# Fitting an antibody to a TraR/DksA family regulator

This site on a TraR/DksA family transcriptional regulator from Pseudonocardia poses a mixed chemical problem. Prolines and aliphatic side chains offer patches of nonpolar surface, small residues leave backbone groups open to hydrogen bonding, and the tail carries both acidic and basic groups. A binder has to cover the greasy parts without stranding the polar ones.

Target sequence: MPVTTHRPPPQRPGRRPGRRPGRREPDPPQLAGLRAALQAERRFRVEQLAVPPSAAVDPDGTALAEVRAAVLDGARRALTDIDDALAAMRQGRYTRCRGCAGPIPWVLLQAIPRTRLCPACQATAVDDAR

Starting antibody Fv: VH: QVQLVQSGAEVKKPGSSVKVSCKASGYTFTSYSIHWVRQAPGQGLEWIGYIFPLIDWIEYNQKFKDKATITADESTNTAYMELSSLRSEDTAVYYCARAGIGLGYWGQGTLVTVSS VL: DIQMTQSPSTLSASVGDRVTITCSASSSVYNVHWYQQKPGKAPKLLIYTTSKLYSGVPARFSGSGSGTEFTLTISSLQPDDFATYYCHQHSSVPFTFGQGTKVEVK

Predicted starting complex, target first:
């Protein structure tokens, strides 16, 4: 019988060794918690995008403008991923990898609620939103 | 630009071990999985396993569970694969490759030769 | 383990030929990826998720299939396309490769 073998790493905050891929979908309370985390991040990203630019021209504005543009681009990409994850929850596909269609493990969804990829396929979520 | 640079070729005696390194640059190391693939001379590709460094998630091909140990060092952006109890049939080029959907970036390969 | 079997193992072709390589899975997989490899070099991703062209890959390459049967097609073979091609399933650990198809000069 082919089995997935995991080597437990040293324990760290936010890291969960030994979790097996292919576990069943989260129960309703676990899913509600992940939805709430996504909704909270969504609110944060909406607020990032709502902050107006500085009222006055900054003498170093080129560097600050580039940093601000990067932050806003990141917020827009995160919102795209969050909205896709919330839609996947409504459609019952939240725990399915968009790359390989296999299960996304619990510990990964807890660490990265907006991910649409299993650990084997992991990339930045932006590449997957296309 | 994304690069994976592997350690140099190794010649090893049977029964010994070797640790192959894969140094990543040009991207956020912890956000992408690293896979290991081998290719014996004149043969096809054989998948060994992967690590997702952000959460230390590791999976192995069962064939290699007692042969290979995959690790990552976030402080140096380097993945490692250690091969133990080397035998002549372990002679191969060993590749690291960065995930995404598909393995889009590959190291140059590390030839490990096990000679009696 | 899901076995991936490519056909043919070796294919002799001329520049301009249409080349088709098949990949059969021993049980259903969601998708395959296709790789090109030239001697002494690392593999290069061509097609991901069965039919999507990887960045920088010429449009003469295409992929199709579902379930247990997948194909890679080169619509008009070019000199740069003489190489070995591998399919790869990513649906179930271990993520197996096909044994390869060598496309060589006729």
């Amino acid at each position: 019988m082919p089995v997935t073998t995991h080597r437990p790493p040293p324990q760290r905050p936010g890291r969960r060794p030994g979790r097996r891929p292919g576990r069943r979908e989260p129960d309703p309370p676990q899913l509600a918690g992940l939805r709430a985390a996504l909704q909270a991040e969504r609110r944060f990203r909406v607020e990032q995008l709502a902050v107006p630019p500085s009222a006055a021209v900054d003498p170093d504005g080129t560097a600050l403008a580039e940093v601000r543009a990067a932050v806003l681009d990141g917020a827009r990409r995160a919102l795209t991923d969050i909205d896709d994850a919330l839609a996947a929850m409504r459609q019952g596909r939240y725990t399915r990898c968009r790359g390989c269609a296999g299960p996304i493990p619990w510990v990964l969804l807890q660490a990265i609620p907006r991910t649409r990829l299993c650990p084997a396929c992991q990339a930045t979520a932006v590449d997957d939103a296309r | 630009q994304v690069q994976l640079v592997q350690s140099g070729a190794e010649v090893k005696k049977p029964g010994s071990s070797v640790k192959v390194s894969c140094k990543a640059s040009g991207y956020t190391f912890t956000s992408y999985s690293i896979h290991w693939v081998r290719q014996a001379p004149g043969q096809g590709l054989e998948w060994i396993g992967y690590i997702f460094p952000l959460i230390d998630w590791i999976e192995y091909n069962q064939k290699f569970k007692d042969k290979a140990t995959i690790t990552a060092d976030e402080s140096t952006n380097t993945a490692y694969m250690e091969l133990s109890s080397l035998r002549s049939e372990d002679t191969a080029v060993y590749y690291c490759a960065r995930a995404g959907i598909g393995l889009g970036y590959w190291g140059q390969g590390t030839l490990v030769t096990v000679s009696s | 383990d899901i076995q991936m079997t490519q056909s043919p193992s070796t294919l002799s072709a001329s520049v301009g030929d249409r080349v088709t390589i098949t990949c059969s899975a021993s049980s259903s997989v969601y998708n395959v990826h296709w790789y090109q490899q030239k001697p002494g070099k690392a593999p290069k991703l061509l097609i991901y998720t069965t039919s999507k062209l990887y960045s920088g890959v010429p449009a003469r390459f295409s992929g199709s299939g579902s379930g247990t049967e997948f194909t890679l097609t080169i619509s008009s073979l070019q000199p740069d396309d003489f190489a070995t091609y591998y399919c790869h399933q990513h649906s179930s650990v271990p993520f197996t490769f096909g044994q390869g198809t060598k496309v060589e000069v006729k």

HC and LC mark the antibody's heavy and light chains, each numbered sequentially, and residues without a chain label belong to the target. All structures and outcomes here are computed predictions, with nothing measured at the bench. Each variant is built on the incumbent, the best design so far, and compared with it.

1. HC S31→R + HC Y32→L + LC Y48→R improves predicted binding by a large margin and becomes the incumbent. The LC framework tyrosine has no steady partner, whereas arginine lies against R130 and hydrogen-bonds to the backbone of D128 and R130. In CDR-H1, HC L32 gives up the tyrosine's hydrogen bonds to T124 but covers Q122 to T124, while HC R31 only grazes the target. The new grip on the tail may help, though the pose shifts and no substitution is isolated.

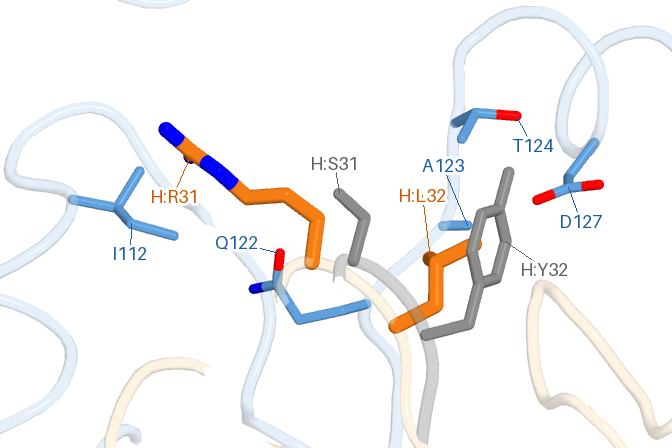
HC Y32→L and HC S31→R near Q122, A123 and T124, with old side chains gray, new ones orange and target residues blue. Throughout, dashed lines are the polar contacts of just the one model drawn; the text goes by what most predictions agree on, which may be fewer bonds.

2. With HC G100→S + HC I101→D + LC Y30→S, predicted binding is essentially unchanged. In CDR-H3, HC S100 adds a hydrogen bond to the T124 backbone, but HC D101 loses the isoleucine's packing against A123 and D128. LC S30, in CDR-L1, only brushes the G99–A101 loop that tyrosine covers. Gains and losses may cancel, and the incumbent stays.

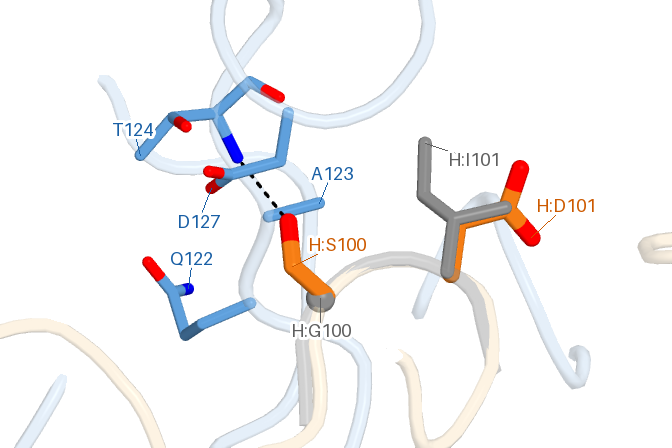
HC G100→S and HC I101→D near A123, T124 and D127, with the old binder laid onto the new pose.

3. HC G100→Y + LC R48→A scores about level with the incumbent and is not kept. Alanine cannot reproduce the arginine's hydrogen bonds to the tail, but the new HC tyrosine rests against A123 and D128, and HC S33 and HC H35 gain bonds to the A120 backbone. Other contacts can apparently stand in for the arginine's.

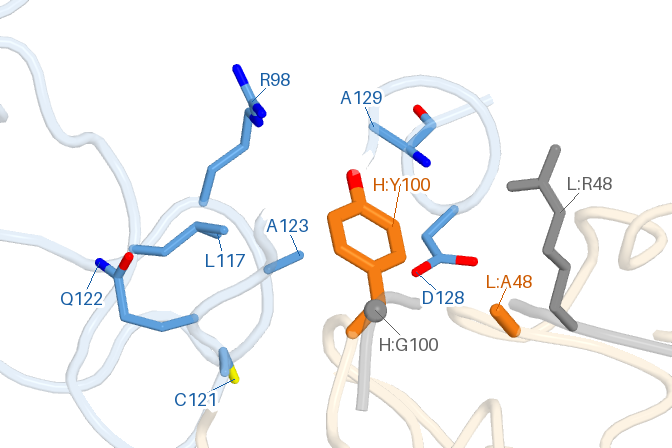
HC G100→Y and LC R48→A with Q122, A123, D128 and A129.

4. HC H35→L + LC H90→M + LC S91→M is strongly disfavored by the calculation. The original residues sit by A120 and C100, with LC H90 in CDR-L3 pressed against A120. Nonpolar replacements may fit poorly beside this exposed backbone, but the variant has no reliable pose in which to check.

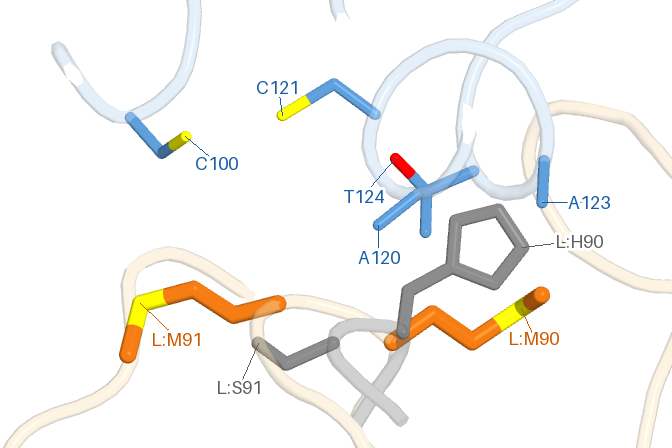
LC H90→M and LC S91→M near C100, A120 and C121.

5. HC L32→Y + LC Y30→R + LC R48→Y underperforms badly in silico. The restored HC Y32 meets D127 instead of Q122 to T124, and the restored LC Y48 makes no lasting contact. LC R30 holds only G99, suggesting that a flexible, charged chain covers this loop less well than a flat ring. The salt bridge from HC R98 to D127 also disappears.

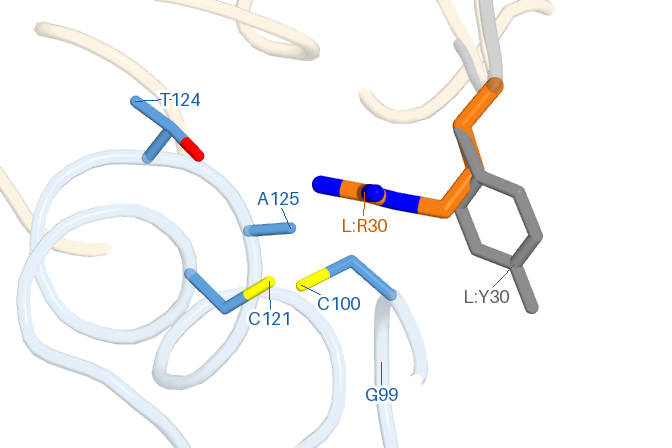
LC Y30→R near G99 and C100, with the old binder laid onto the new pose.

6. Predicted binding is sharply reduced by HC F52→T + HC G100→D, and the complex cannot be placed with confidence. In the incumbent, HC F52 in CDR-H2 spans L108, P119 and Q122, a stretch that threonine is probably too small to cover. Aspartate also puts negative charge where glycine lies close to D127, so either substitution could be responsible.

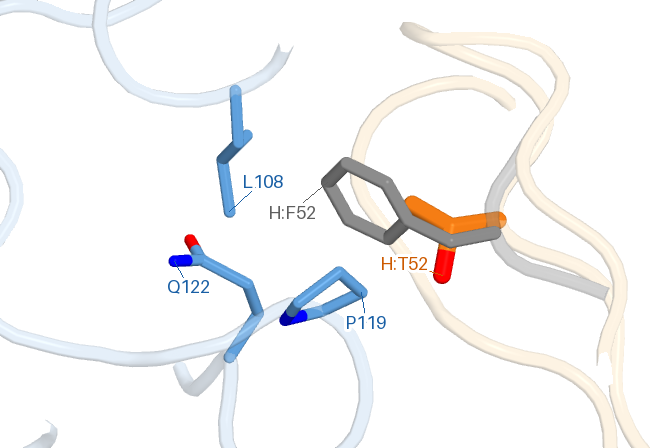
HC F52→T with L108, P119 and Q122, the variant laid onto the earlier design's pose.

7. HC I101→L + LC H90→Q is superior by the score and takes over as incumbent. Leucine, branching farther from the backbone, keeps D128 and exchanges A123 for C121. Glutamine touches A120 more lightly than histidine does, and in the shifted pose LC N31 gains a hydrogen bond to the G99 backbone. Better shape matching is a plausible reason, though the two substitutions cannot be separated.

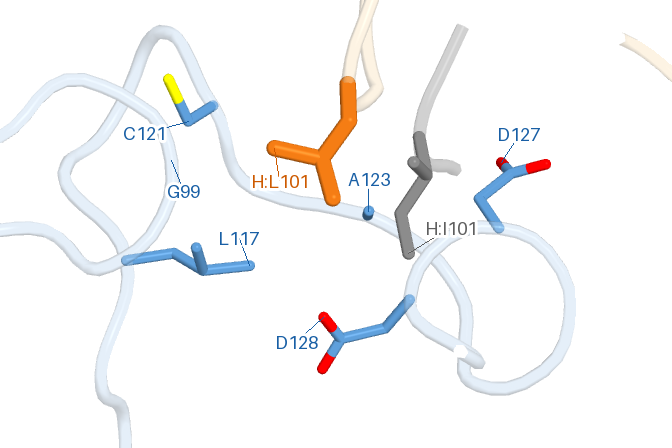
HC I101→L among C121, A123 and D128.

8. The calculation heavily disfavors HC F52→Q + HC L101→D + LC F95→Y and yields no dependable pose. All three add polarity at packing positions: HC F52 lies against L108 and P119, HC L101 against C121 and D128, and LC F95 against A120. Aspartate at HC 101 is tolerated in variant 2, so its charge alone is an unconvincing explanation.

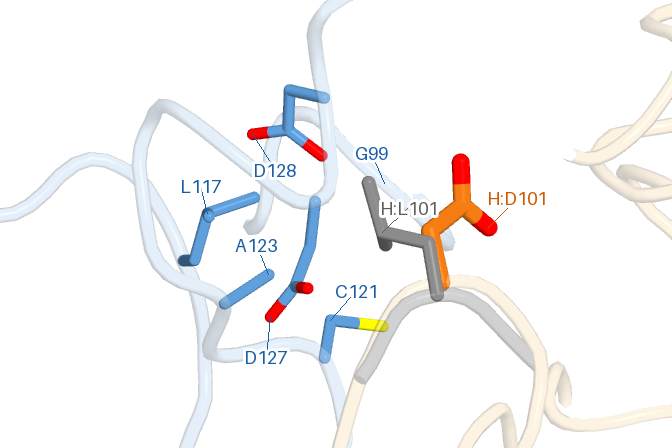
HC L101→D near C121, D127 and D128.

9. HC I58→V + HC E59→S + LC Y30→Q is far inferior by the score. The HC positions, in CDR-H2, only skim the target's N-terminal segment beforehand; afterward valine meets P10 and serine has no steady partner. LC Q30 retains C100 but loses G99 and A101. Reduced loop coverage may contribute, although serine's tolerance in variant 2 shows it cannot be the whole story.

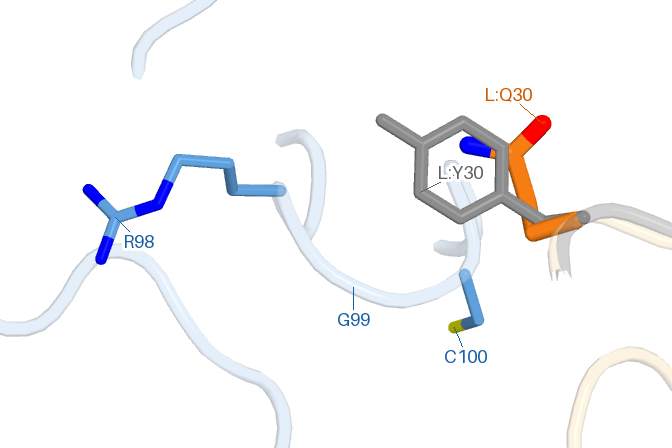
LC Y30→Q beside G99 and C100, with the old binder laid onto the new pose.

10. HC L32→P + HC I58→L + HC L101→F reduces predicted binding. Proline trades Q122 and A123 for T124, and HC L58 remains peripheral. The larger HC F101 reaches G99 and L117 but leaves C121, while HC E59 gains a salt bridge to R23. The contacts do not readily explain the decline.

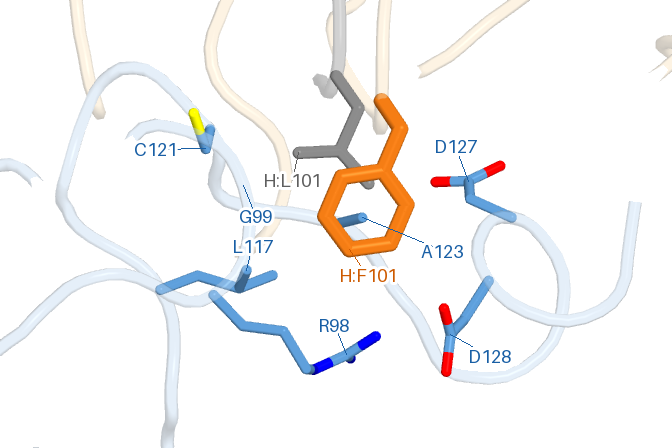
HC L101→F among G99, L117, C121 and D128.

11. LC R48→Y + LC K52→R leaves predicted binding about where it is, so the incumbent stands. Tyrosine gives up the arginine's hydrogen bonds to the backbone of D127 and A129, and LC 52, in CDR-L2, stays at the fringe near R130. In this setting, those bonds to the tail appear dispensable.

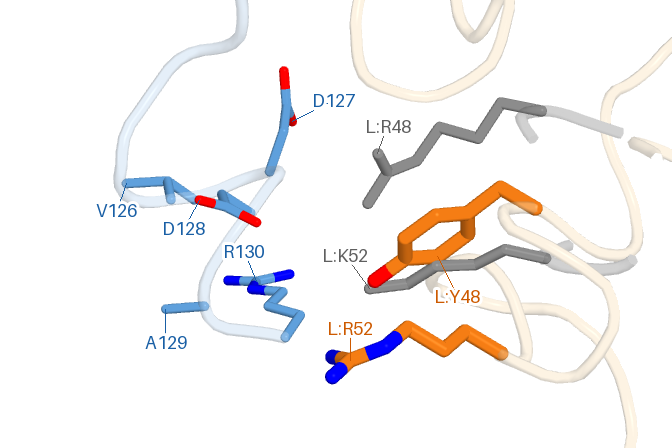
LC R48→Y and LC K52→R along D127, A129 and R130.

12. HC R31→D + HC L32→Y + HC W57→Y outperforms the incumbent in silico and replaces it. Short, acidic HC D31 hydrogen-bonds to T124, where arginine only brushes I112 and Q122. HC Y32 now hydrogen-bonds to D128 and the A125 backbone, while HC Y57, in CDR-H2, preserves tryptophan's contacts with P105, V107 and P119. HC S33 and HC H35 gain backbone bonds to Q122 and A120 respectively. This polar network probably helps, and the contrast with variant 5 suggests that HC Y32's value depends on its surroundings.

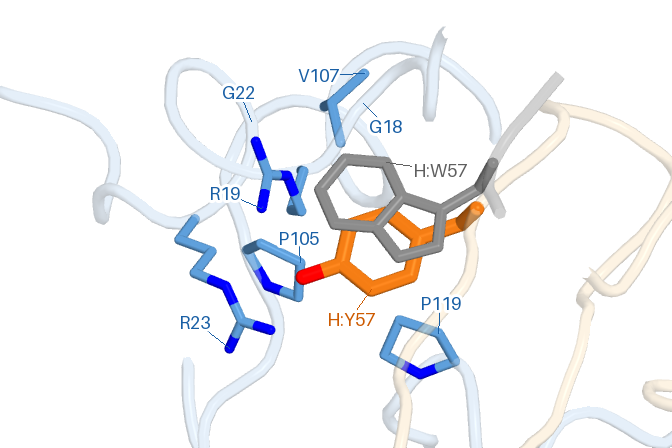
HC W57→Y with P105, V107 and P119.

13. For LC Y30→R + LC R48→Y + LC Q90→H, predicted binding is greatly reduced and the pose is uncertain. The variant removes the ring over G99 to A101 and the arginine that bonds to the D127 backbone, and restores histidine near A120. Since LC Y48 is tolerated in variant 11 and LC H90 appears in earlier incumbents, LC R30 is the leading suspect.

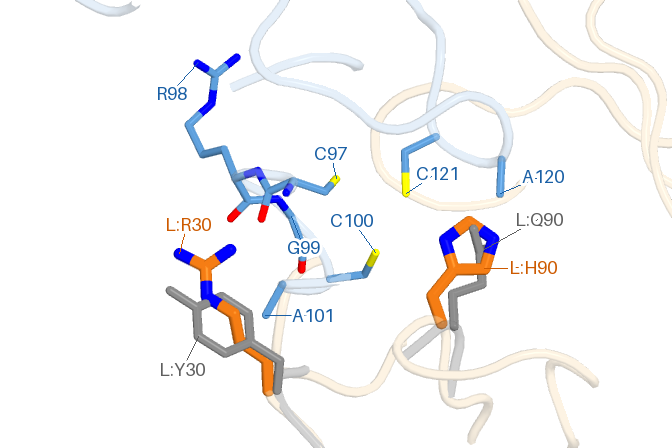
LC Y30→R and LC Q90→H near G99, C100, A101 and A120, the variant laid onto the earlier design's pose.

14. HC L54→D + HC D56→F + HC L101→I falls far behind by the score, with no trustworthy pose. Aspartate replaces a CDR-H2 leucine lying against I112, which may be costly, while HC D56 has no steady contact to lose. Isoleucine could also disturb the fit of HC L101, now nestled among G99, L117, C121 and the tail.

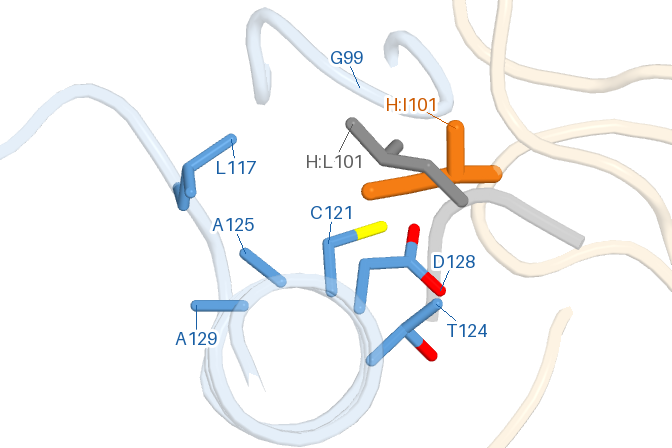
HC L101→I among G99, L117, C121 and D128.

15. HC P53→K + HC Y57→R + HC E59→P is strongly disfavored by the calculation, which settles on no convincing pose. It removes the ring covering P105, V107 and P119 and the glutamate paired with R23, and adds positive charge near an arginine-rich segment. HC P53 has no steady target contact, but moving prolines may reshape CDR-H2.

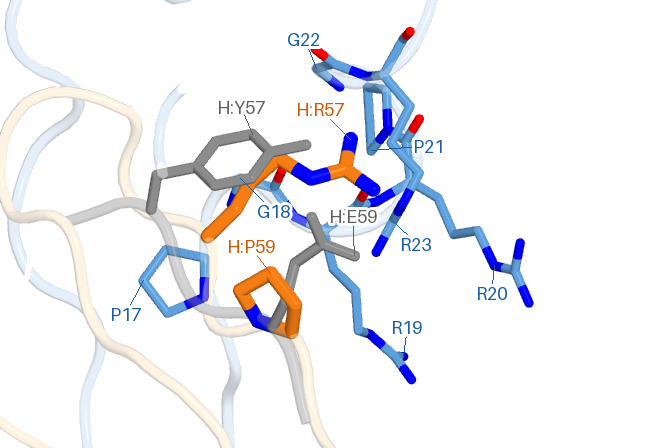
HC Y57→R and HC E59→P near R19, R20 and R23, the variant laid onto the earlier design's pose.

The best design overall is variant 12, with a confidently modelled interface and predicted binding far better than the start's. It carries HC S31→D + HC W57→Y + HC I101→L + LC Y48→R + LC H90→Q, with HC 32 back to tyrosine.

Final sequence: VH: QVQLVQSGAEVKKPGSSVKVSCKASGYTFTDYSIHWVRQAPGQGLEWIGYIFPLIDYIEYNQKFKDKATITADESTNTAYMELSSLRSEDTAVYYCARAGLGLGYWGQGTLVTVSS VL: DIQMTQSPSTLSASVGDRVTITCSASSSVYNVHWYQQKPGKAPKLLIRTTSKLYSGVPARFSGSGSGTEFTLTISSLQPDDFATYYCHQQSSVPFTFGQGTKVEVK

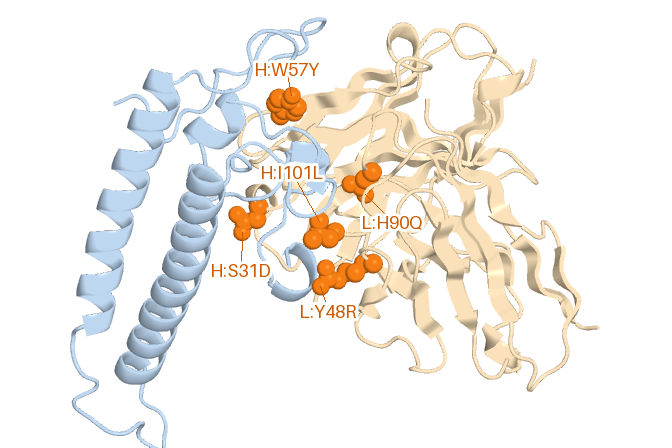
The whole final complex, with the target pale blue, the binder pale orange and side chains that differ from the start as orange spheres.

What does this target want? The predictions favor a nonpolar CDR-H2 face over P105, V107, L108, I112 and P119, with rings at HC 50, 52 and 57 and aliphatic residues at HC 54 and 55. They favor leucine at HC 101 beside C121, tyrosine at LC 30 over G99 to A101, and phenylalanine at LC 95 against A120. The P119–D128 stretch calls for hydrogen-bonding partners, supplied by HC D31, HC Y32, HC S33 and HC H35. HC E59 and HC R98 complement R23 and D128, while arginine at LC 48 seems optional.

The calculations argue against polar replacements for HC F52, arginine at LC 30, charges at HC 54 or 57, and methionines at LC 90 and 91. Each appears only alongside other substitutions, so these cautions remain inferences.